# Substitutions in an antibody Fv modelled against a LexA repressor DNA-binding domain-containing protein

Target sequence: MKAYKDQRYTRKQGQYLAFIYYYMKINKMAPSESDMAKYFEVASSTVHGMVRELKAKKLIKSEAGKARSIQLMISRDELPDLE

Starting Fv: VH: EVQLVESGGGLVQPGGSLRLSCAASGFTLSKYSLNWVRQAPGKGLEWVGEIRAKKFGGTTHYAESVKGRFTISRDDSKNSLYLQMNSLKTEDTAVYYCARQSRFLISGVLIPTAFNPWGQGTTVTVSS VL: DIVMTQTPLSLSVTPGQPASISCKSSQSVNKNFDVDFLNWVLQKPGQSPQRLIYEASNRASGVPDRFSGSGSGTDFTLKISRVEAEDVGVYYCMQILSLVTFGQGTKLEIK

Backbone model:
């Protein structure tokens, strides 16, 4: 799977996946939902819903109750550019 | 469809001036950095300069070969990029391309992306 | 700034055979977080340049998997595993870490 036009994820979902990748490369830790809300300029409930969608699609996983536990379950070559 | 279309090329004498335009469609120009790249006949690609998005300072940067003679500007309300070329020399003869570039800021780190899309080019000929 | 040097400058390849293009930078194009700001661009005959590979090894959308990029720091390679007629054109490496500079280009032809 190469990009969100290949139907594995929507354009918006792909942007969250790309952000998680770069945040981890820069900071050596997963972003919090607050970090994502700040970057995308959306409410925390919007981010929470997105995280649930990405988990349901098995594009990420995380540990319940543990901050900054998101792990990408797809490789860099399957991610879009960050826009 | 995301597009860039250059215009304004033509024949001009050495020492003359010319203004190129690059019109954007299918996206909001104000969110992007923009670049000019040129290609002399039979030669490779040469970067001319950039103008960054306003949120990253709106700064311009130029190749040494054009510094002081060329000025890049943008009009985000018209979704357009401009290249003002003054004191033109025969070595400025080229096809001129504009190209879009994203930048993103994560944790204080400003990251550039690849150029995409590129325009179709406009030809400038500087000849006496 | 950062000088980009490509070899060879010209390639003539029998269809179905592999091709390999080297790109060397005068300085590292890596940033502190291990991302190489090295792109490959293809200009097909009569066309404008188009994005091929970004961050050294990531294929742009629509680029066939016979294209692969590798390398890090200052030494990069673009490979085409089986050259096809549609692959003709000029291939440029470019760095975007410190302003922008291009390699000289490698012209790929079919013989």

The target is a bacterial LexA repressor DNA-binding domain-containing protein, or possibly one domain of it. In the starting complex, CDR-H3 covers a helical patch formed by target Phe19, Tyr22, Tyr23, Ile26 and Asn27, and reaches target Leu82 in the C-terminal loop. The light chain meets the same helix and the charged target residues Arg76 and Asp81.

Every structure and binding outcome described here is computed rather than measured. Numbering is sequential along each chain. Antibody residues are marked heavy or light, and unmarked residues belong to the target. Each round modifies the incumbent, the best design so far, and is compared with it.

## 1. Light p.Tyr54Phe

Light Tyr54, a framework residue, packs against target Asp81 and forms a hydrogen bond with it. The light p.Tyr54Phe substitution is predicted to enhance affinity for the target, and the variant becomes the incumbent.

The phenylalanine lies against Arg76 instead. Elsewhere, heavy Ser102 gains a hydrogen bond to the Leu82 backbone, and light Asn58 gains contact with Asp77. Removing the hydroxyl may let the ring settle against the arginine side chain, improving the surrounding fit enough to outweigh the lost bond.

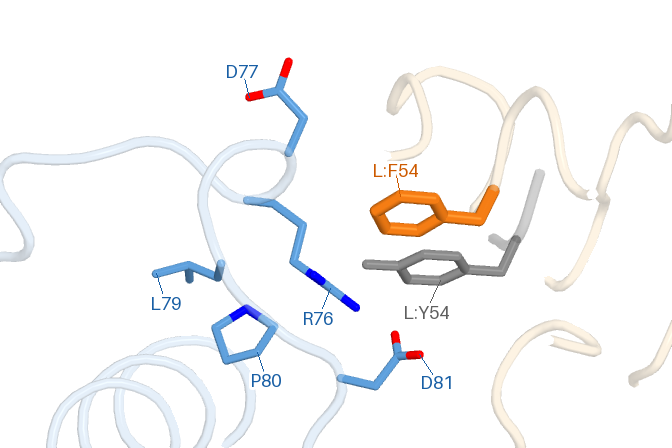
Light p.Tyr54Phe near target Arg76, Asp77 and Asp81, with the old side chain in gray, the new one in orange and target residues in blue. These views use one predicted model apiece and draw its polar contacts as dashes; some don't hold up in repeat predictions, and the text doesn't count them.

## 2. Heavy p.Ser102Thr/p.Leu105Val and light p.Phe33Tyr/p.Asn58Leu

Heavy Ser102 bonds to the target Leu82 backbone, and heavy Leu105 grazes Tyr39. Light Phe33 rests on Lys25 and Ile26, and light Asn58 on Arg76 and Asp77. The variant is predicted to bind the target about equally, and the incumbent stays.

Heavy Thr102 trades the backbone bond for packing against Glu83, and light Tyr33 keeps only Ile26. Heavy Val105 and light Leu58 preserve their predecessors' contacts, while heavy Ile106 gains Tyr39. These gains and losses may offset one another.

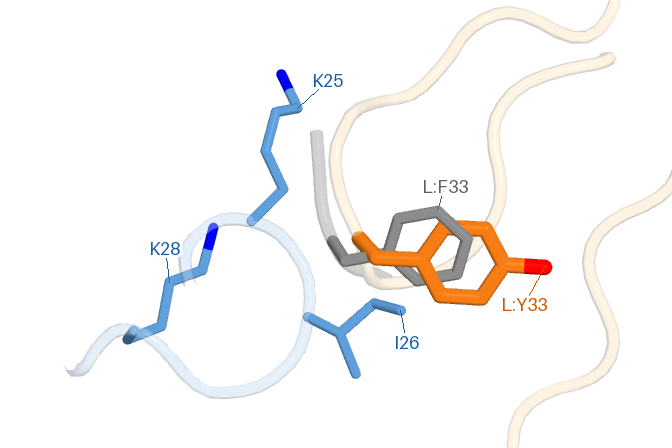
Light p.Phe33Tyr with target Lys25, Ile26 and Lys28.

## 3. Heavy p.Phe104Tyr and light p.Glu55Tyr

Heavy Phe104 sits against target Tyr22 and Leu82. Light Glu55, in CDR-L2, packs against Tyr22, hydrogen-bonds to it and forms a salt bridge with Arg76. With this pair of substitutions, predicted binding goes down sharply, and the incumbent is retained.

The variant cannot be placed reliably on the target, so its contacts are unknown. An added hydroxyl may be costly in the hydrophobic contact at heavy position 104, and a bulky, neutral ring at light position 55 cannot replace a salt bridge. Either or both could be responsible.

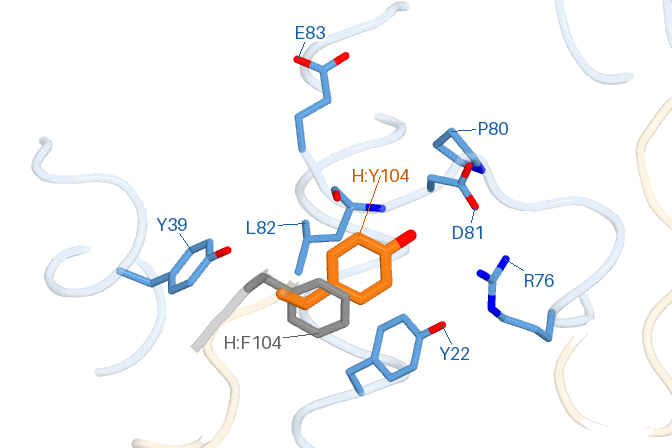
Heavy p.Phe104Tyr, superimposed on the incumbent's pose, with target Tyr22, Tyr39, Leu82 and neighbouring residues.

## 4. Heavy p.Val109Ile and light p.Phe54Tyr

Heavy Val109 in CDR-H3 contacts target Ile26, and light Phe54 contacts Arg76. When these substitutions are applied, contact with the target is expected to weaken. Neither is kept.

Heavy Ile109 only brushes Ile26, and light Tyr54 returns to Asp81. Heavy Ser102 loses its backbone bond, and light Asn58 leaves Arg76 and Asp77. This largely reverses round 1, which points to the restored hydroxyl, although the isoleucine may contribute.

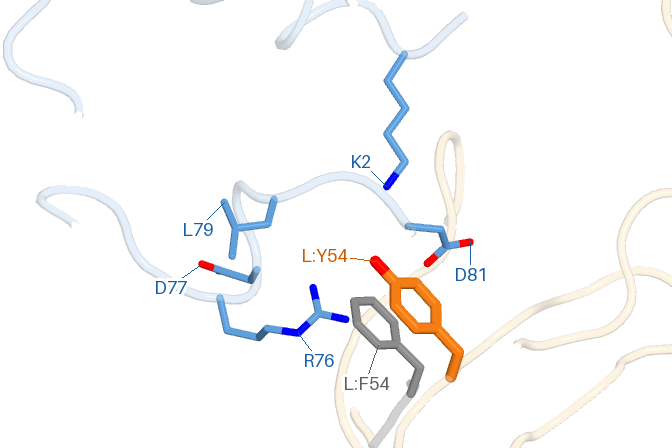
Light p.Phe54Tyr with target Arg76, Asp77, Leu79 and Asp81.

## 5. Light p.Glu55Ser

Light Glu55 links both parts of the site, engaging target Tyr22 and Arg76. The light p.Glu55Ser substitution reduces computed affinity for the target and is not carried forward.

Light Ser55 makes only a backbone hydrogen bond to Arg76. Heavy Thr113 and heavy Ala114 gain contact with Asp81, and light Val35 with Tyr22. However, the heavy Ser102 bond, the light Arg51 salt bridge to Asp81 and the light Phe54 packing all disappear. Serine probably lacks the reach and charge to hold this region in place.

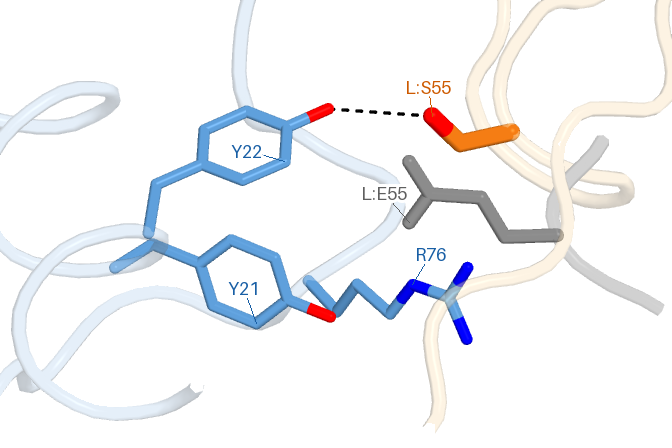
Light p.Glu55Ser with target Tyr21, Tyr22 and Arg76.

## 6. Heavy p.Tyr32Lys

Heavy Tyr32, in CDR-H1, makes marginal contact with the target's terminal Glu83. The heavy p.Tyr32Lys variant is predicted to bind the target worse, so the incumbent stands.

The lysine is just as peripheral and forms no salt bridge, while heavy Ser102 loses its bond to Leu82. The aromatic ring may help position the target's tail in a way that a complementary charge alone does not.

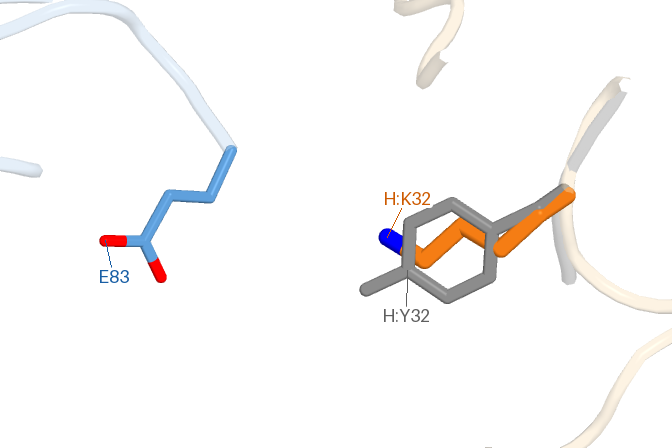
Heavy p.Tyr32Lys with target Glu83, the incumbent superimposed on the variant's pose.

## 7. Heavy p.Leu105Thr and light p.Val35Ile

Heavy Leu105 skims target Tyr39, and light Val35 in CDR-L1 rests against Lys25. With these substitutions, predicted binding goes up, and both enter the incumbent.

Light Ile35 reaches Tyr22 as well as Lys25, whereas heavy Thr105 remains at the margin of Tyr39. The model loses the light Glu55 salt bridge and the light Asn58 contact with Asp77. Isoleucine's extra carbon plausibly fills space beside the target's aromatic ring, but its effect is not separated from that of the threonine.

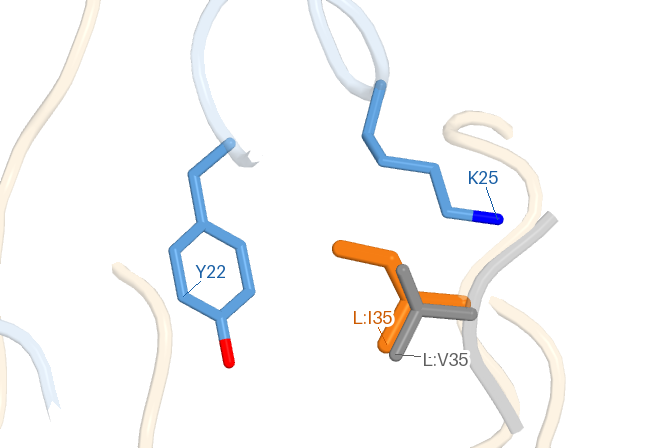
Light p.Val35Ile with target Tyr22 and Lys25.

## 8. Light p.Phe33Leu

In the incumbent, light Phe33 of CDR-L1 lies against target Ile26. When light p.Phe33Leu is applied, contact with the target is expected to persist essentially unchanged. The phenylalanine is retained.

Leucine covers the same residue, suggesting that this contact does not require an aromatic ring.

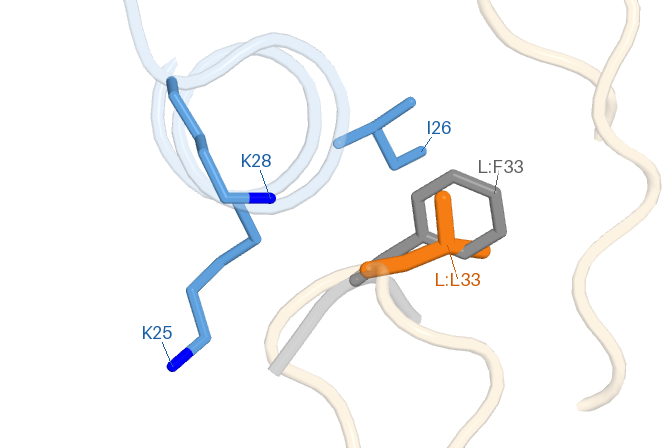
Light p.Phe33Leu with target Lys25, Ile26 and Lys28.

## 9. Heavy p.Thr105Arg/p.Gly108Asn and light p.Asn30Thr/p.Ala60Glu

Heavy Thr105 grazes target Tyr39, while heavy Gly108, light Asn30 and light Ala60 have no consistent partner on the target. Together the substitutions enhance predicted affinity, and all are carried forward.

Heavy Arg105 still only grazes Tyr39, and the other new residues make no stable contact. Elsewhere, heavy Tyr32 now packs against Glu83 and hydrogen-bonds to it, and light Asp34 switches its salt bridge from Lys25 to Lys28. Heavy Ile111 leaves Ile26, and light Arg59 loses a salt bridge to Asp77. An indirect effect on loop shape is possible, but the substituted residues' own contacts do not explain the gain.

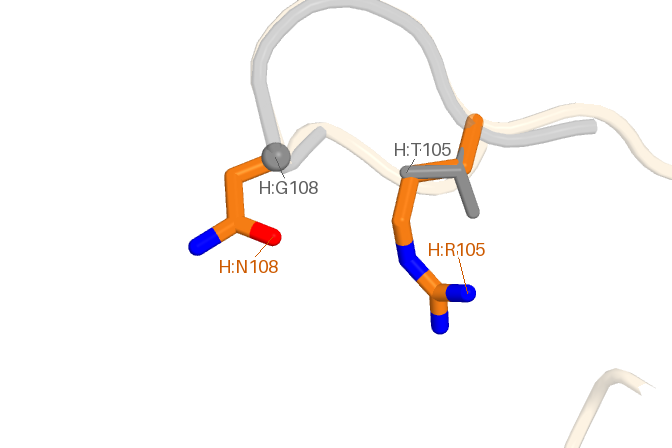
Heavy p.Thr105Arg/p.Gly108Asn, with no target residue near enough to be drawn.

## 10. Light p.Phe33Arg/p.Arg59Thr

Light Phe33 covers target Ile26, and light Arg59 in CDR-L2 lies at the fringe of Asp77. The variant binds the target about equally in the prediction and does not replace the incumbent.

Light Arg33 packs against Lys28 instead, and light Thr59 stays peripheral. Light Ile35 loses Tyr22, and the light Glu55 salt bridge, present again in the incumbent, is absent. The contacts leave it unclear why these losses cost so little.

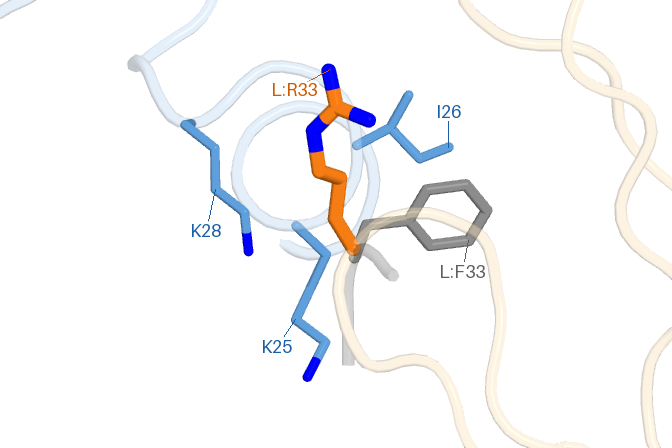
Light p.Phe33Arg with target Lys25, Ile26 and Lys28.

## 11. Heavy p.Lys31Thr/p.Val109Ile/p.Thr113Ser and light p.Ser98Gly

Heavy Val109 contacts target Ile26, and heavy Thr113 contacts Asp81. Heavy Lys31 in CDR-H1 and light Ser98 in CDR-L3 make no lasting contact. With this combination, predicted binding stays put, as does the incumbent.

Heavy Ile109 scarcely meets Ile26, heavy Ser113 only brushes Asp81 and Leu82, and the other new residues remain unengaged. The loosened contacts appear to be secondary. Tolerance of heavy Ile109 here also supports light Tyr54 as the likelier liability in round 4.

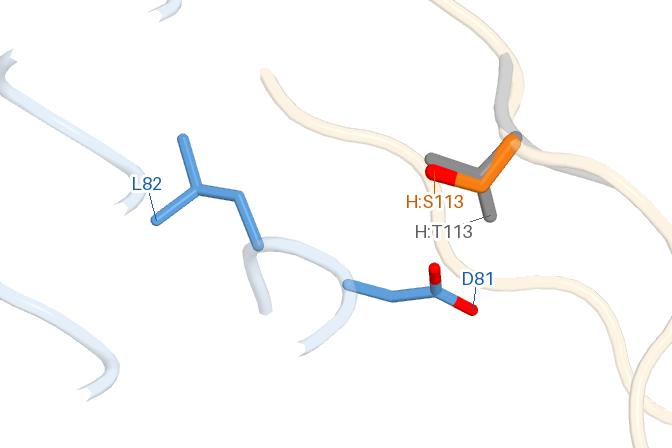
Heavy p.Thr113Ser with target Asp81 and Leu82.

## 12. Heavy p.Tyr32Arg/p.Ser102Met/p.Phe104Tyr and light p.Arg59Lys

Heavy Tyr32 and heavy Ser102 hydrogen-bond to target Glu83 and the Leu82 backbone, respectively. Heavy Phe104 lies against Tyr22 and Leu82, and light Arg59 skims Asp77. When these substitutions are applied, contact with the target is expected to weaken greatly. None is kept.

Heavy Arg32 forms a salt bridge with Glu83, but heavy Met102 only brushes the tail. Heavy Tyr104 keeps the ring's packing partners, and light Lys59 remains marginal. The light Glu55 salt bridge and the light Asn58 contact with Asp77 are lost. Heavy p.Phe104Tyr also features in the large loss of round 3, suggesting a poorly accommodated hydroxyl, although neither round isolates it.

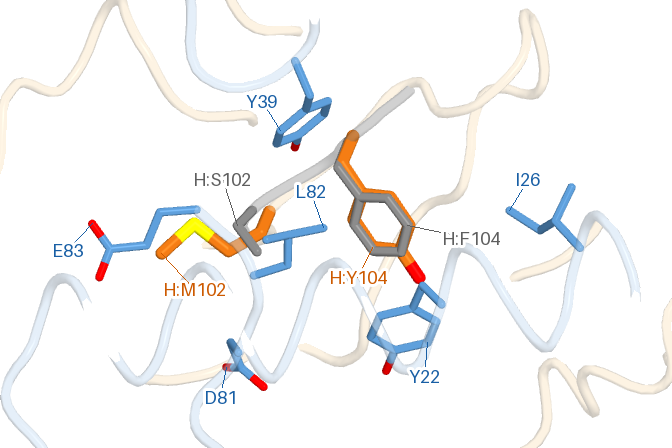
Heavy p.Ser102Met/p.Phe104Tyr with target Tyr22, Leu82, Glu83 and neighbouring residues.

## 13. Heavy p.Thr113Val

Heavy Thr113, in CDR-H3, rests against target Asp81. The heavy p.Thr113Val substitution is neutral with respect to modelled affinity, and threonine stays.

The similarly shaped valine keeps this contact, and heavy Ile111 regains Ile26. The threonine hydroxyl therefore seems dispensable.

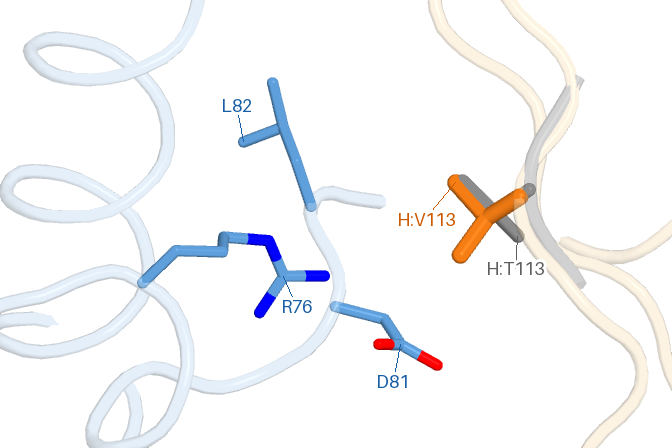
Heavy p.Thr113Val with target Arg76, Asp81 and Leu82.

## 14. Heavy p.Ser102Glu and light p.Phe54Tyr

Heavy Ser102 bonds to the target Leu82 backbone, and light Phe54 lies against Arg76. The variant is predicted to bind the target worse and is set aside.

Heavy Glu102 presses against Glu83, bringing like charges together, and heavy Tyr32 loses its hold on that residue. Light Tyr54 only skims Arg76, Asp77 and Leu79. Charge repulsion and poorer ring packing may both contribute.

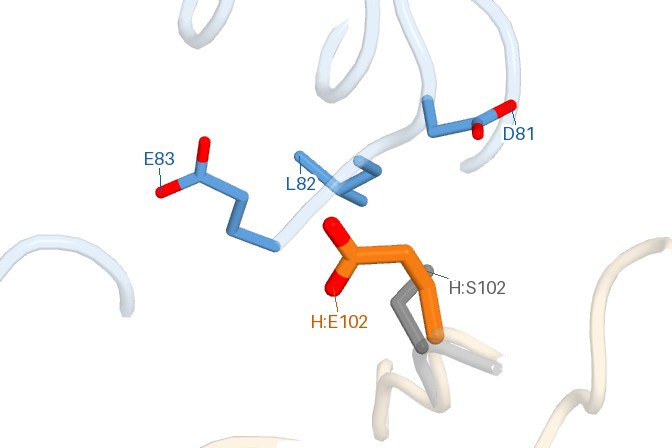
Heavy p.Ser102Glu with target Asp81, Leu82 and Glu83.

## 15. Heavy p.Ala114Gly and light p.Phe33Ile

Heavy Ala114 in CDR-H3 makes slight contact with target Asp81, and light Phe33 covers Ile26. With this pair, computed binding stays about level, and the incumbent is unchanged.

Heavy Gly114 has no stable contact, while light Ile33 maintains the packing against Ile26. Neither the alanine methyl nor the aromatic ring appears essential.

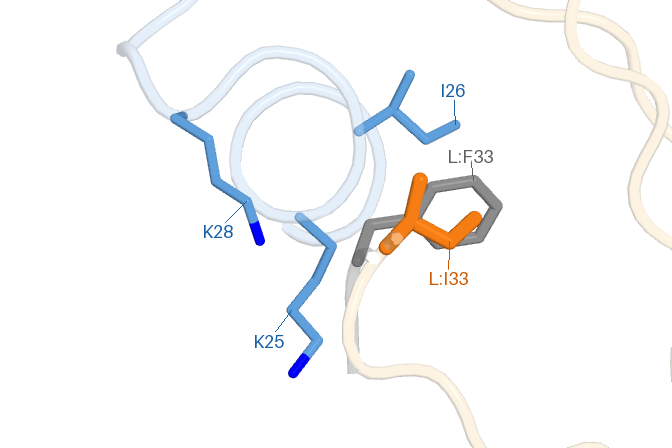
Light p.Phe33Ile with target Lys25, Ile26 and Lys28.

## The highest-ranked design

The round 9 variant ranks highest and is predicted to bind far better than the start, with a confidently modelled interface. Relative to the start, it carries heavy p.Leu105Arg/p.Gly108Asn and light p.Asn30Thr/p.Val35Ile/p.Tyr54Phe/p.Ala60Glu.

Final Fv: VH: EVQLVESGGGLVQPGGSLRLSCAASGFTLSKYSLNWVRQAPGKGLEWVGEIRAKKFGGTTHYAESVKGRFTISRDDSKNSLYLQMNSLKTEDTAVYYCARQSRFRISNVLIPTAFNPWGQGTTVTVSS VL: DIVMTQTPLSLSVTPGQPASISCKSSQSVTKNFDIDFLNWVLQKPGQSPQRLIFEASNRESGVPDRFSGSGSGTDFTLKISRVEAEDVGVYYCMQILSLVTFGQGTKLEIK

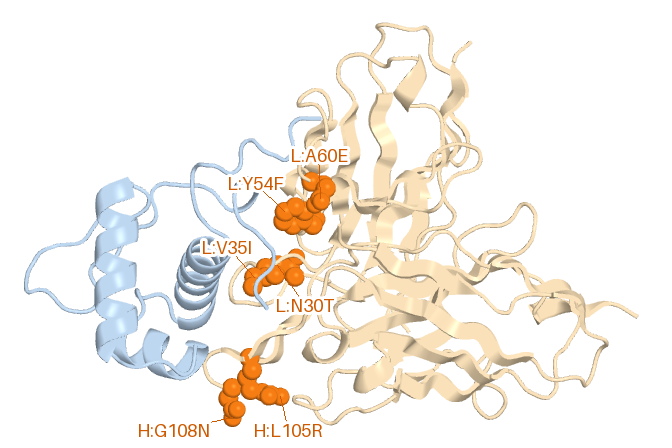
The final complex, with the target in pale blue, the Fv in pale orange and side chains that differ from the start as orange spheres.

## What the target wants from a binder

The predictions favor hydrophobic cover for the target helix around Tyr22 and Ile26. Heavy Phe104 spans Tyr22 and Leu82, heavy Val109 meets Ile26, and light Ile35 reaches Tyr22 and Lys25. Heavy Ile106 lies across Phe19, Tyr22, Tyr23, Ile26 and Tyr39, with polar support from heavy Ser107 at Asn27 and light Asp34 at Lys25 and Lys28, although these three binder positions are never varied.

Near target Arg76, single substitutions support phenylalanine over tyrosine at light position 54 and glutamate over serine at light position 55. Along the acidic tail, the favored arrangement has light Arg51 paired with Asp81, a small hydrogen-bonding serine at heavy position 102 on the Leu82 backbone, and heavy Tyr32 on Glu83. Light position 33 and heavy positions 105 and 113 tolerate several side chains.

The predictions argue against a hydroxyl on light Phe54, shortening light Glu55 to serine, and exchanging heavy Tyr32 for lysine. Tyrosine at heavy position 104 and long or acidic side chains at heavy position 102 also look unfavorable, though that evidence comes only from combined substitutions.